# Reading a Binding Site: a Minibinder on a *Lactobacillus helveticus* Lysin

An exposed tryptophan sits in a loop on this target, with an aspartate a few residues further along the chain. A greasy ring near an acid is an unusual pair of handles, and a good place to start reading the site. The target is lysin from *Lactobacillus helveticus*, or perhaps one domain of it; lysins are enzymes that break down bacterial cell walls. The binder is a minibinder of 67 residues. Structures and binding verdicts alike are computed here, not measured.

Target sequence: MTSMGYHFATFSSNASLAKSEAKYAVSSAKALGLPKESYLACDYETGSGNIITNGKNVTAKAILAFMDEIKAAGYQPLLYASSSVLQNNINTPSIVKKYPNSLWVAAYAISGRVDKPNFKYFPSMDGVAIWQYTDNWKGMSTDGNVTILPLSISGSAVSQAPSNSNTKHTGTIMYKSYVIRI

Starting binder: MLRITFKPVAISTDDGEYLAFMVRIENGKTTFYFIFMKPPPPSDKKDLEEAEEEFKREFARILRRLR

The tryptophan is W137 and the acid is D143. On the starting binder, A10, P41 and P42 pack on W137, while K7 forms a salt bridge with D143. Elsewhere the target offers a strand around N145, a helix that includes S28 and L32, and another strand holding Y6. Each candidate is built from the parent sequence, meaning the best design so far, and its changes are carried forward only if it is predicted to bind better.

## The N145 strand and the helix face

Binder S12 pairs backbone to backbone with target N145 and T147 and packs on V146. Binder F36 packs on target M1. True or false: with S to T at position 12 and F to S at position 36, the binder no longer binds the target as well as the parent sequence?

False; it is predicted to bind just as well. T12 keeps every contact of S12, plausibly because the two side chains are small and alike. S36 only grazes M1, Y175 and Y178. The pose shifts, and the contacts don't show what makes up for the lost ring. The parent sequence stays as it is.

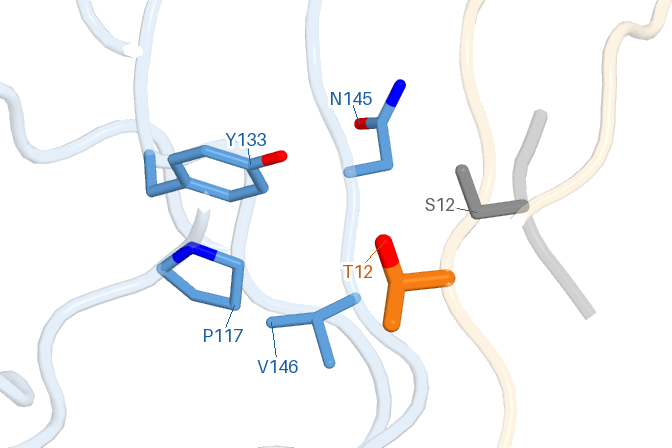
Close-up of S to T at position 12, with the old side chain gray, the new one orange, and the target's P117, Y133, N145 and V146 blue. Throughout, dashed lines are the polar contacts of just the one model drawn; some don't hold up in repeat predictions, and the text doesn't count them.

Binder I35, on a strand, lightly touches target T2, S3 and M4, and D44, in a loop, brushes M140. Any binding benefit from I to P at position 35 together with D to P at position 44?

None. The pair is a predicted liability, and the parent sequence is kept. The model gives no pose firm enough to read the new contacts. Proline has no backbone N–H to offer, which may disturb the strand at 35, but the two changes can't be told apart.

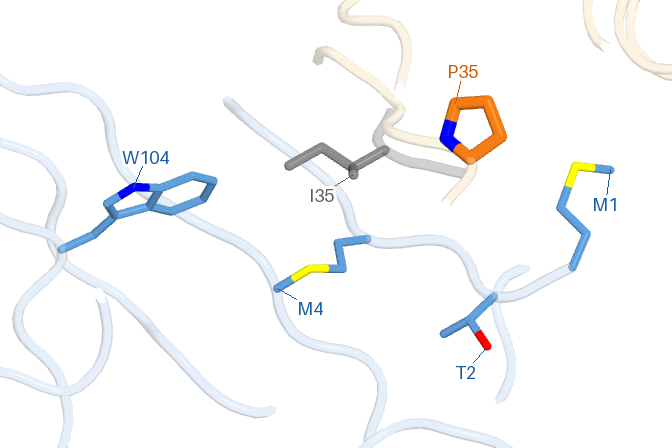
Close-up of I to P at position 35, the variant laid onto the earlier design's pose, with target M1, T2, M4 and W104.

Position 12 returns, now with T30, a binder loop residue that packs on target H7. Is the variant with S to Y at position 12 and T to Y at position 30 worth synthesizing if the goal is tighter predicted binding?

No, it is predicted to bind less well, so neither change is kept. Its contacts can't be read with any confidence. Size is a likely reason, since tyrosine is far bulkier than the serine and threonine it replaces.

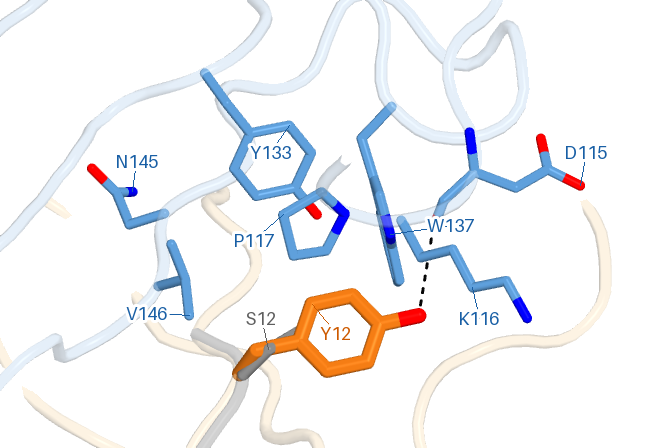
Close-up of S to Y at position 12, with target D115, K116, P117, Y133, W137, N145 and V146.

Next comes charge. Binder K7 holds the salt bridge with target D143, while binder D14 has no lasting contact with the target. Which direction does the predicted affinity move with K to E at position 7 and D to K at position 14?

Nowhere; it is expected to stay put, and so does the parent sequence. E7 now sits near D143 with the same negative charge, which should be unfavorable. K14 merely brushes T147. The pose shifts and binder T30 comes to pack on A25, but the contacts don't settle what offsets the lost salt bridge.

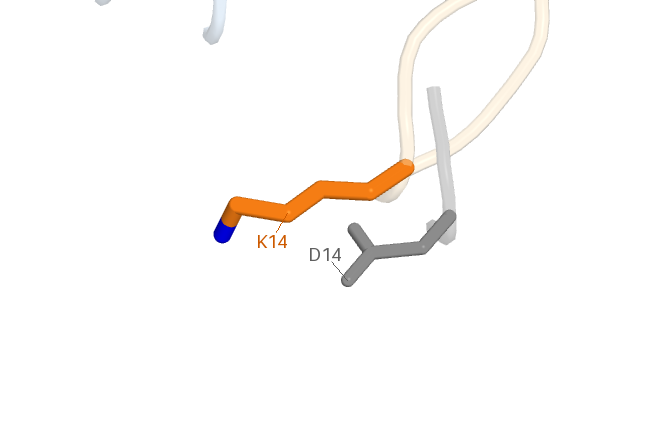
Close-up of D to K at position 14, the old binder laid onto the new pose, with no target residue close enough to be drawn.

Binder T30 packs on target H7, T31 skims Y6 and F8, and L66 packs on L32. I'm tempted to drop T to Q at position 30, T to L at position 31 and L to F at position 66 from the panel. Would that mean missing a better binder?

No, it is predicted to bind about the same, and the parent sequence stands. L31 packs on S28, Q30 lightly touches F8 and Y24, and F66 finds no stable partner. As the pose shifts, binder P8 loses T142 and F55 loses M1. Gains and losses may roughly cancel.

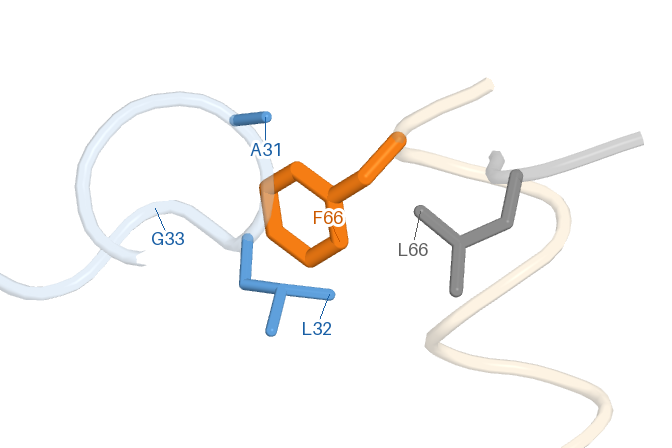
Close-up of L to F at position 66, the old binder laid onto the new pose, with target A31, L32 and G33.

## The Y6 strand and M140

Binder Y33 packs on target Y6 and L48 packs on M140, while M22 has no settled contact. True or false: with M to F at position 22, Y to H at position 33 and L to F at position 48, the binder no longer binds the target as well as the parent sequence?

True, it is predicted to bind less well, and all three changes are set aside. No dependable pose emerges. Histidine is smaller and more polar than tyrosine, so it may suit Y6 less, but nothing here isolates it from its two companions.

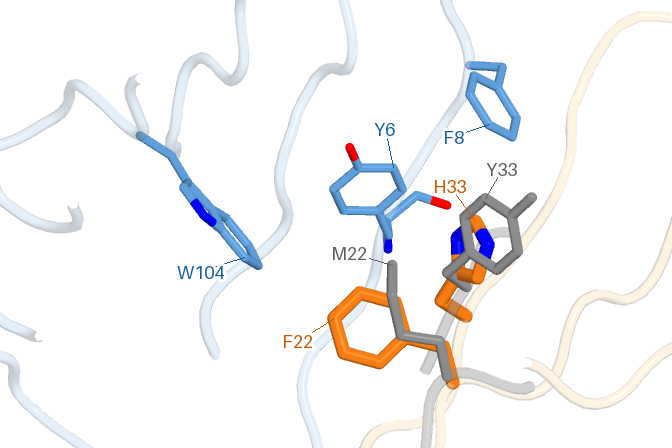
Close-up of Y to H at position 33 and M to F at position 22, the variant laid onto the earlier design's pose, with target Y6, F8 and W104.

L48 on M140 comes up again, alongside binder N27, which lightly touches target Y24. Any binding benefit from N to V at position 27 with L to S at position 48?

None. It's a predicted liability, and the parent sequence remains. The new contacts are too uncertain to describe. Serine is smaller and more polar than leucine, which may leave M140 poorly covered, though that wouldn't explain any trouble with phenylalanine at the same position.

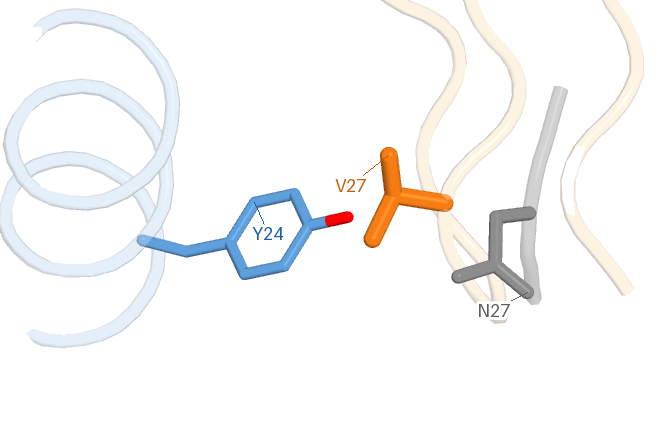
Close-up of N to V at position 27, the variant laid onto the earlier design's pose, with target Y24.

Three binder residues now change at once: Y33, which packs on target Y6; I35, which lightly touches T2, S3 and M4; and F55, which packs on M1. Is the variant with Y to E at position 33, I to F at position 35 and F to A at position 55 worth synthesizing for tighter predicted binding?

No, it is expected to bind less well, and none of the three is adopted. Again the model commits to no clear pose. Glutamate brings a negative charge to a spot where tyrosine met another aromatic ring, a likely mismatch, but the blame can't be divided.

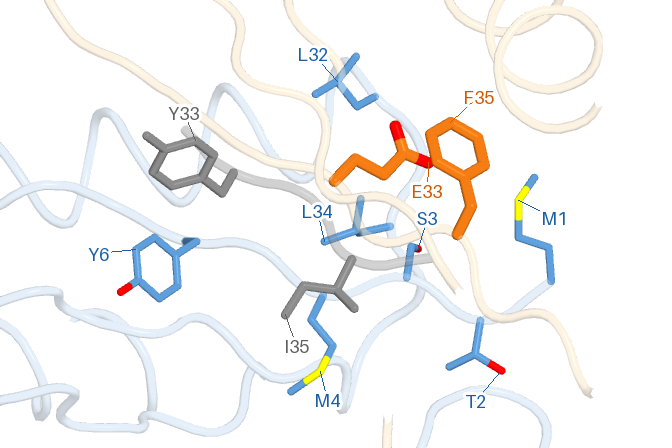
Close-up of I to F at position 35 and Y to E at position 33, the variant laid onto the earlier design's pose, with target M1, T2, S3, M4, Y6, L32 and L34.

Y33 still packs on target Y6, and binder I11 just touches N145 and T147. Which direction does the predicted affinity move with I to Q at position 11 and Y to V at position 33?

Downward, so the parent sequence is unchanged. The new contacts can't be trusted. Valine, like glutamate and unlike tyrosine, has no aromatic ring to set against Y6. That is a plausible cause, though glutamine at 11 may share it.

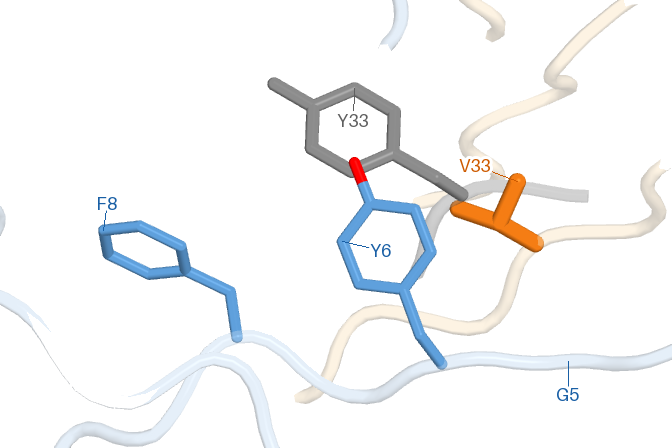
Close-up of Y to V at position 33, with target G5, Y6 and F8.

## From W137 across to M1

Binder A10 packs on target W137 and makes backbone bonds with D143 and N145. M37 packs on I182, and P39 has no steady contact. I'm tempted to drop A to I at position 10, M to L at position 37 and P to A at position 39 from the panel. Would that mean missing a better binder?

Yes, keep it; it is predicted to bind better. I10 retains all of A10's contacts and probably offers W137 more greasy surface. L37 packs on M1, and A39 still touches nothing steadily. With the pose shifted, binder F34 gains M4, while E17 loses its salt bridge with K138 and F55 loses M1. The three changes share the credit and enter the parent sequence together.

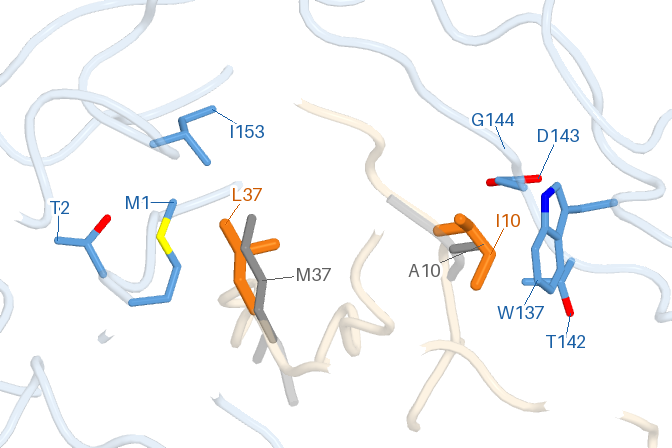
Close-up of A to I at position 10 and M to L at position 37, with target M1, T2, W137, T142, D143, G144 and I153.

In this new parent, binder E17 and P41 pack on target W137, and F32 packs on Y6. True or false: with E to K at position 17, F to K at position 32 and P to T at position 41, the binder no longer binds the target as well as the parent sequence?

True, it is predicted to bind less well, and the changes go no further. K17 and T41 lose hold of W137, K32 packs on S28, and F34 loses M4 as the pose shifts. Swapping a greasy ring for a charged chain at 32 is a likely part of the cost.

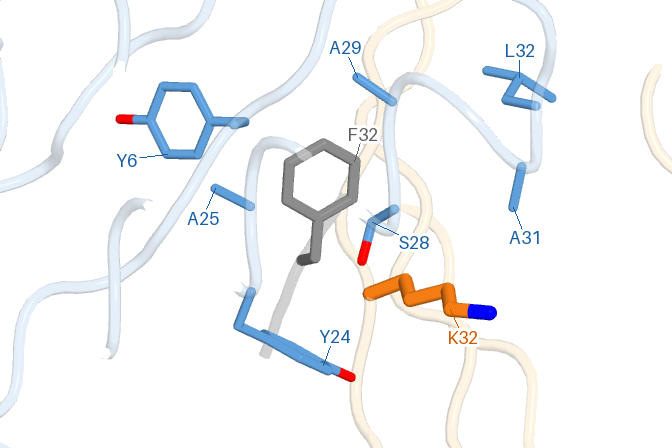
Close-up of F to K at position 32, with target Y6, Y24, A25, S28, A29, A31 and L32.

Binder L37 packs on target M1, and P40 makes no steady contact. Any binding benefit from L to W at position 37 and P to W at position 40?

None. It's a predicted liability, so leucine and proline stay. W37 packs on I153 instead of M1, W40 finds no partner, and F34 again loses M4 in a shifted pose. Tryptophan is much larger than leucine, and that bulk may be hard to place here.

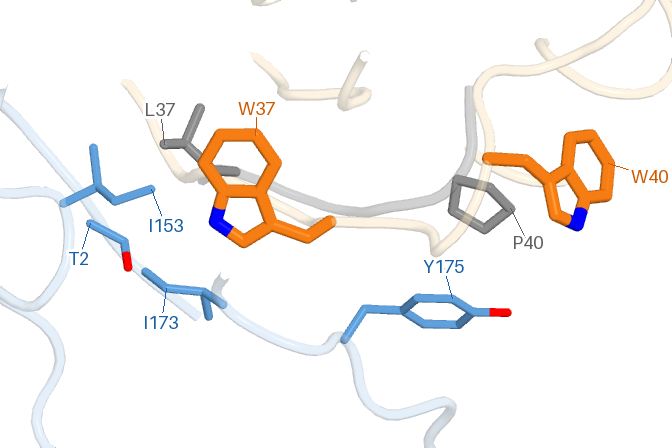
Close-up of L to W at position 37 and P to W at position 40, the old binder laid onto the new pose, with target T2, I153, I173 and Y175.

Binder I4 has no steady contact, and I11 only skims target N145 and T147. Is the variant with I to V at position 4 and I to M at position 11 worth synthesizing for tighter predicted binding?

Yes, likely worth it, and both changes join the parent sequence. M11 packs on W104, I130, N145 and T147, plausibly because methionine is long as well as greasy. V4 packs on Y178 and I180 and pairs with Y178 through the backbone. The pose shifts, costing V9 its contact with D143 and F34 its contact with M4. The two changes aren't separated.

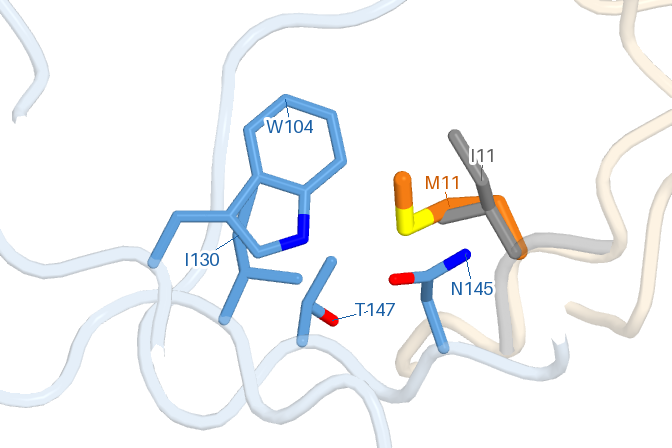
Close-up of I to M at position 11, the old binder laid onto the new pose, with target W104, I130, N145 and T147.

## The helix serines and the Y178 strand

Binder T30 now packs on target Y24, R67 packs on I182, and K38 touches nothing steadily. Which direction does the predicted affinity move with T to R at position 30, K to Y at position 38 and R to Q at position 67?

Upward, and all three changes are carried forward. R30 hydrogen-bonds to S27 and S28 and packs on S27, a reasonable match of polar groups. Y38 gains no steady contact, and Q67 only grazes A31, L32 and G33. In the shifted pose, T13 packs on T147, F36 packs on T2, and F32 trades G5, A25 and A29 for A31. Credit belongs to the group.

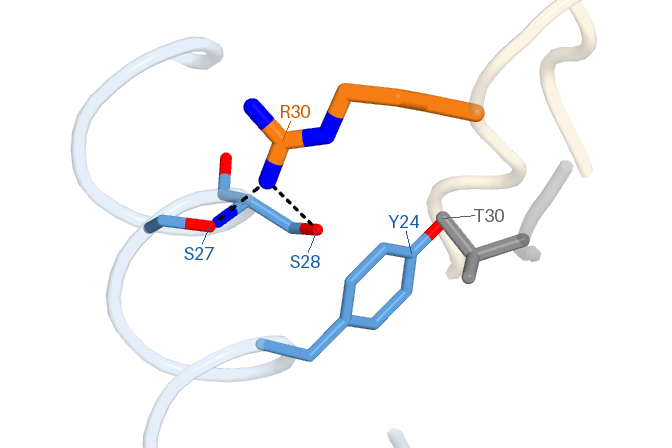
Close-up of T to R at position 30, with target Y24, S27 and S28.

Binder F36 packs on target T2, and P42 packs on W137. I'm tempted to drop F to Y at position 36 and P to A at position 42 from the panel. Would that mean missing a better binder?

No, drop it; binding is predicted to decline, and the parent sequence holds. Y36 packs on M1, while A42 just brushes W137, perhaps because alanine is smaller than proline. The pose shifts, and V4, T13 and R30 lose packing on Y178, T147 and S27 respectively.

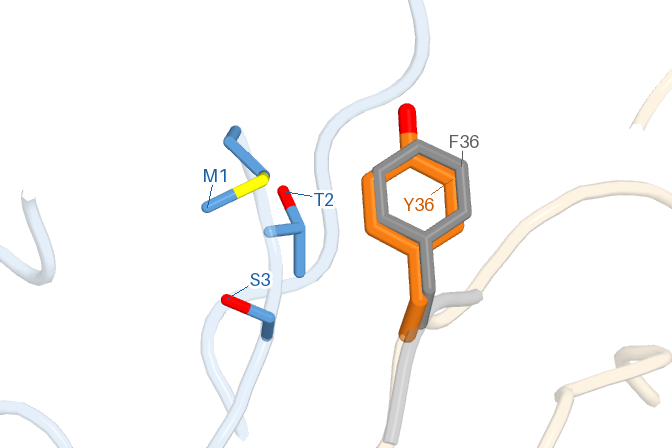
Close-up of F to Y at position 36, with target M1, T2 and S3.

Binder R3 lightly touches target Y178 and V179, and L63 lightly touches L32 and I182. True or false: with R to S at position 3 and L to M at position 63, the binder no longer binds the target as well as the parent sequence?

True, and the predicted drop is large; both changes are rejected. Neither new residue keeps a steady contact. As the pose shifts, binder M1 loses V179, and the backbone bonds of L2 with I180 and V4 with Y178 disappear. The original contacts were slight, so they don't explain a fall of this size.

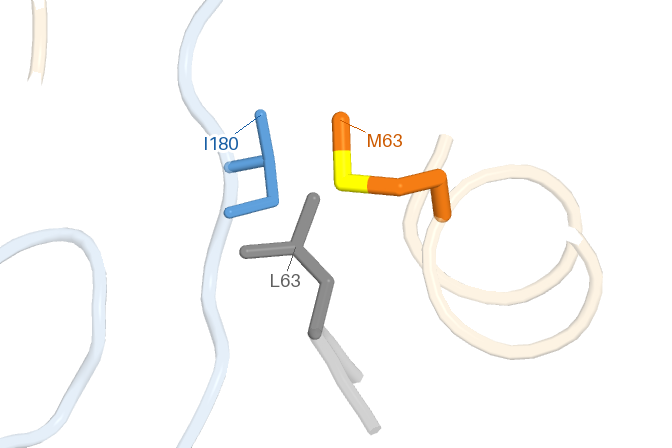
Close-up of L to M at position 63, the old binder laid onto the new pose, with target I180.

Binder M22 packs on target Y6 and F8, while D47 has no steady contact. Any binding benefit from M to K at position 22 with D to E at position 47?

None. It's a predicted liability, and the parent sequence is retained. K22 keeps Y6 but loses F8, probably a poor neighbor for a charged side chain. E47 adds nothing steady. Elsewhere M11 loses I130, and R30 loses both its packing on S27 and its bond to S28.

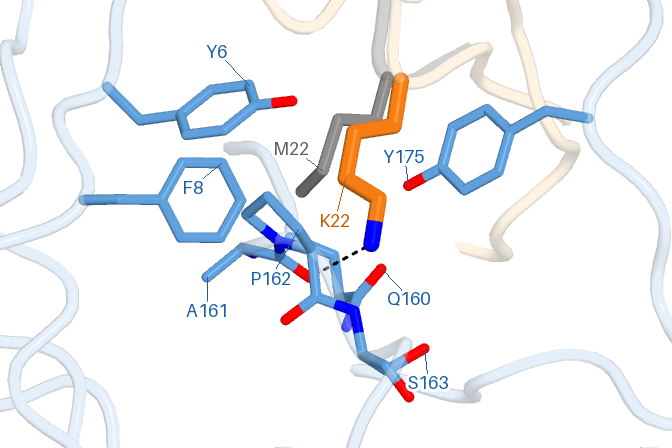
Close-up of M to K at position 22, with target Y6, F8, Q160, A161, P162, S163 and Y175.

Binder F6 pairs with target K176 through the backbone and packs on K176 and Y178, while F34 packs on L32. Is the variant with F to A at position 6 and F to L at position 34 worth synthesizing for tighter predicted binding?

Yes, likely worth it, and both changes are adopted. The binder's L34 packs on the target's L32 and L34, a plausible match of greasy side chains. A6 has no steady contact. The pose shifts: I25 gains L32 and Y178, and N27 gains Y178, while L2 loses I180 and I182 and V4 loses its backbone bond with Y178. The contacts don't reveal why giving up F6 is tolerated.

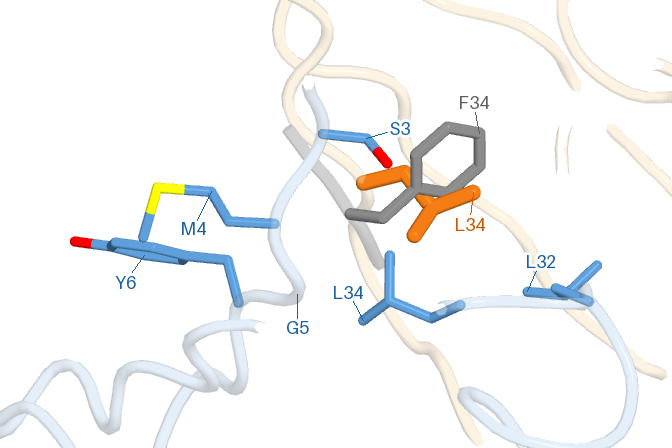
Close-up of F to L at position 34, with target S3, M4, G5, Y6, L32 and L34.

## The finished interface

That last candidate is the overall best, and is predicted to bind far better than the starting binder.

Final binder: MLRVTAKPVIMSTDDGEYLAFMVRIENGKRTFYLIFLYAPPPSDKKDLEEAEEEFKREFARILRRLQ

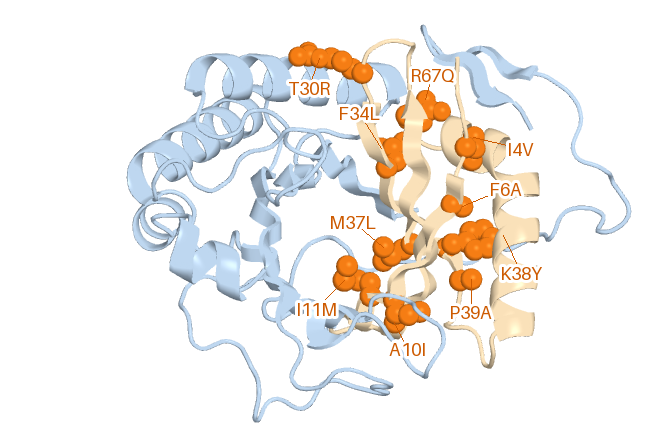
The whole final complex, with the target pale blue, the binder pale orange, and the side chains that differ from the start shown as orange spheres.

## What this target wants from a binder

Around W137, the predictions favor greasy contact from binder positions 10, 41 and 42: isoleucine at 10, and prolines kept at the other two. Beside D143, a lysine at 7 makes sense by charge, yet the candidate with glutamate there held level, so the salt bridge isn't shown to be essential. Along N145 to T147, position 12 favors a small serine or threonine over tyrosine, and position 11 a long, greasy methionine over glutamine.

At Y6, tyrosine at 33 looks worth keeping: histidine, glutamate and valine all appear in weaker candidates, though never alone. Methionine at 22 and leucine at 48 also look better left in place. On the target's helix, position 32 wants a greasy ring rather than a charge, while position 30 suits arginine, with tyrosine the one to avoid. Leucine at 34 and 37 serves the greasy patch near L32 and the chain start around T2; tryptophan at 37 does not.

Finally, avoid proline at 35, and leave R3 and L63 alone, since changing them together brings the steepest predicted loss. Most of these lessons come from changes made in groups, so they are best taken as leads to test one at a time.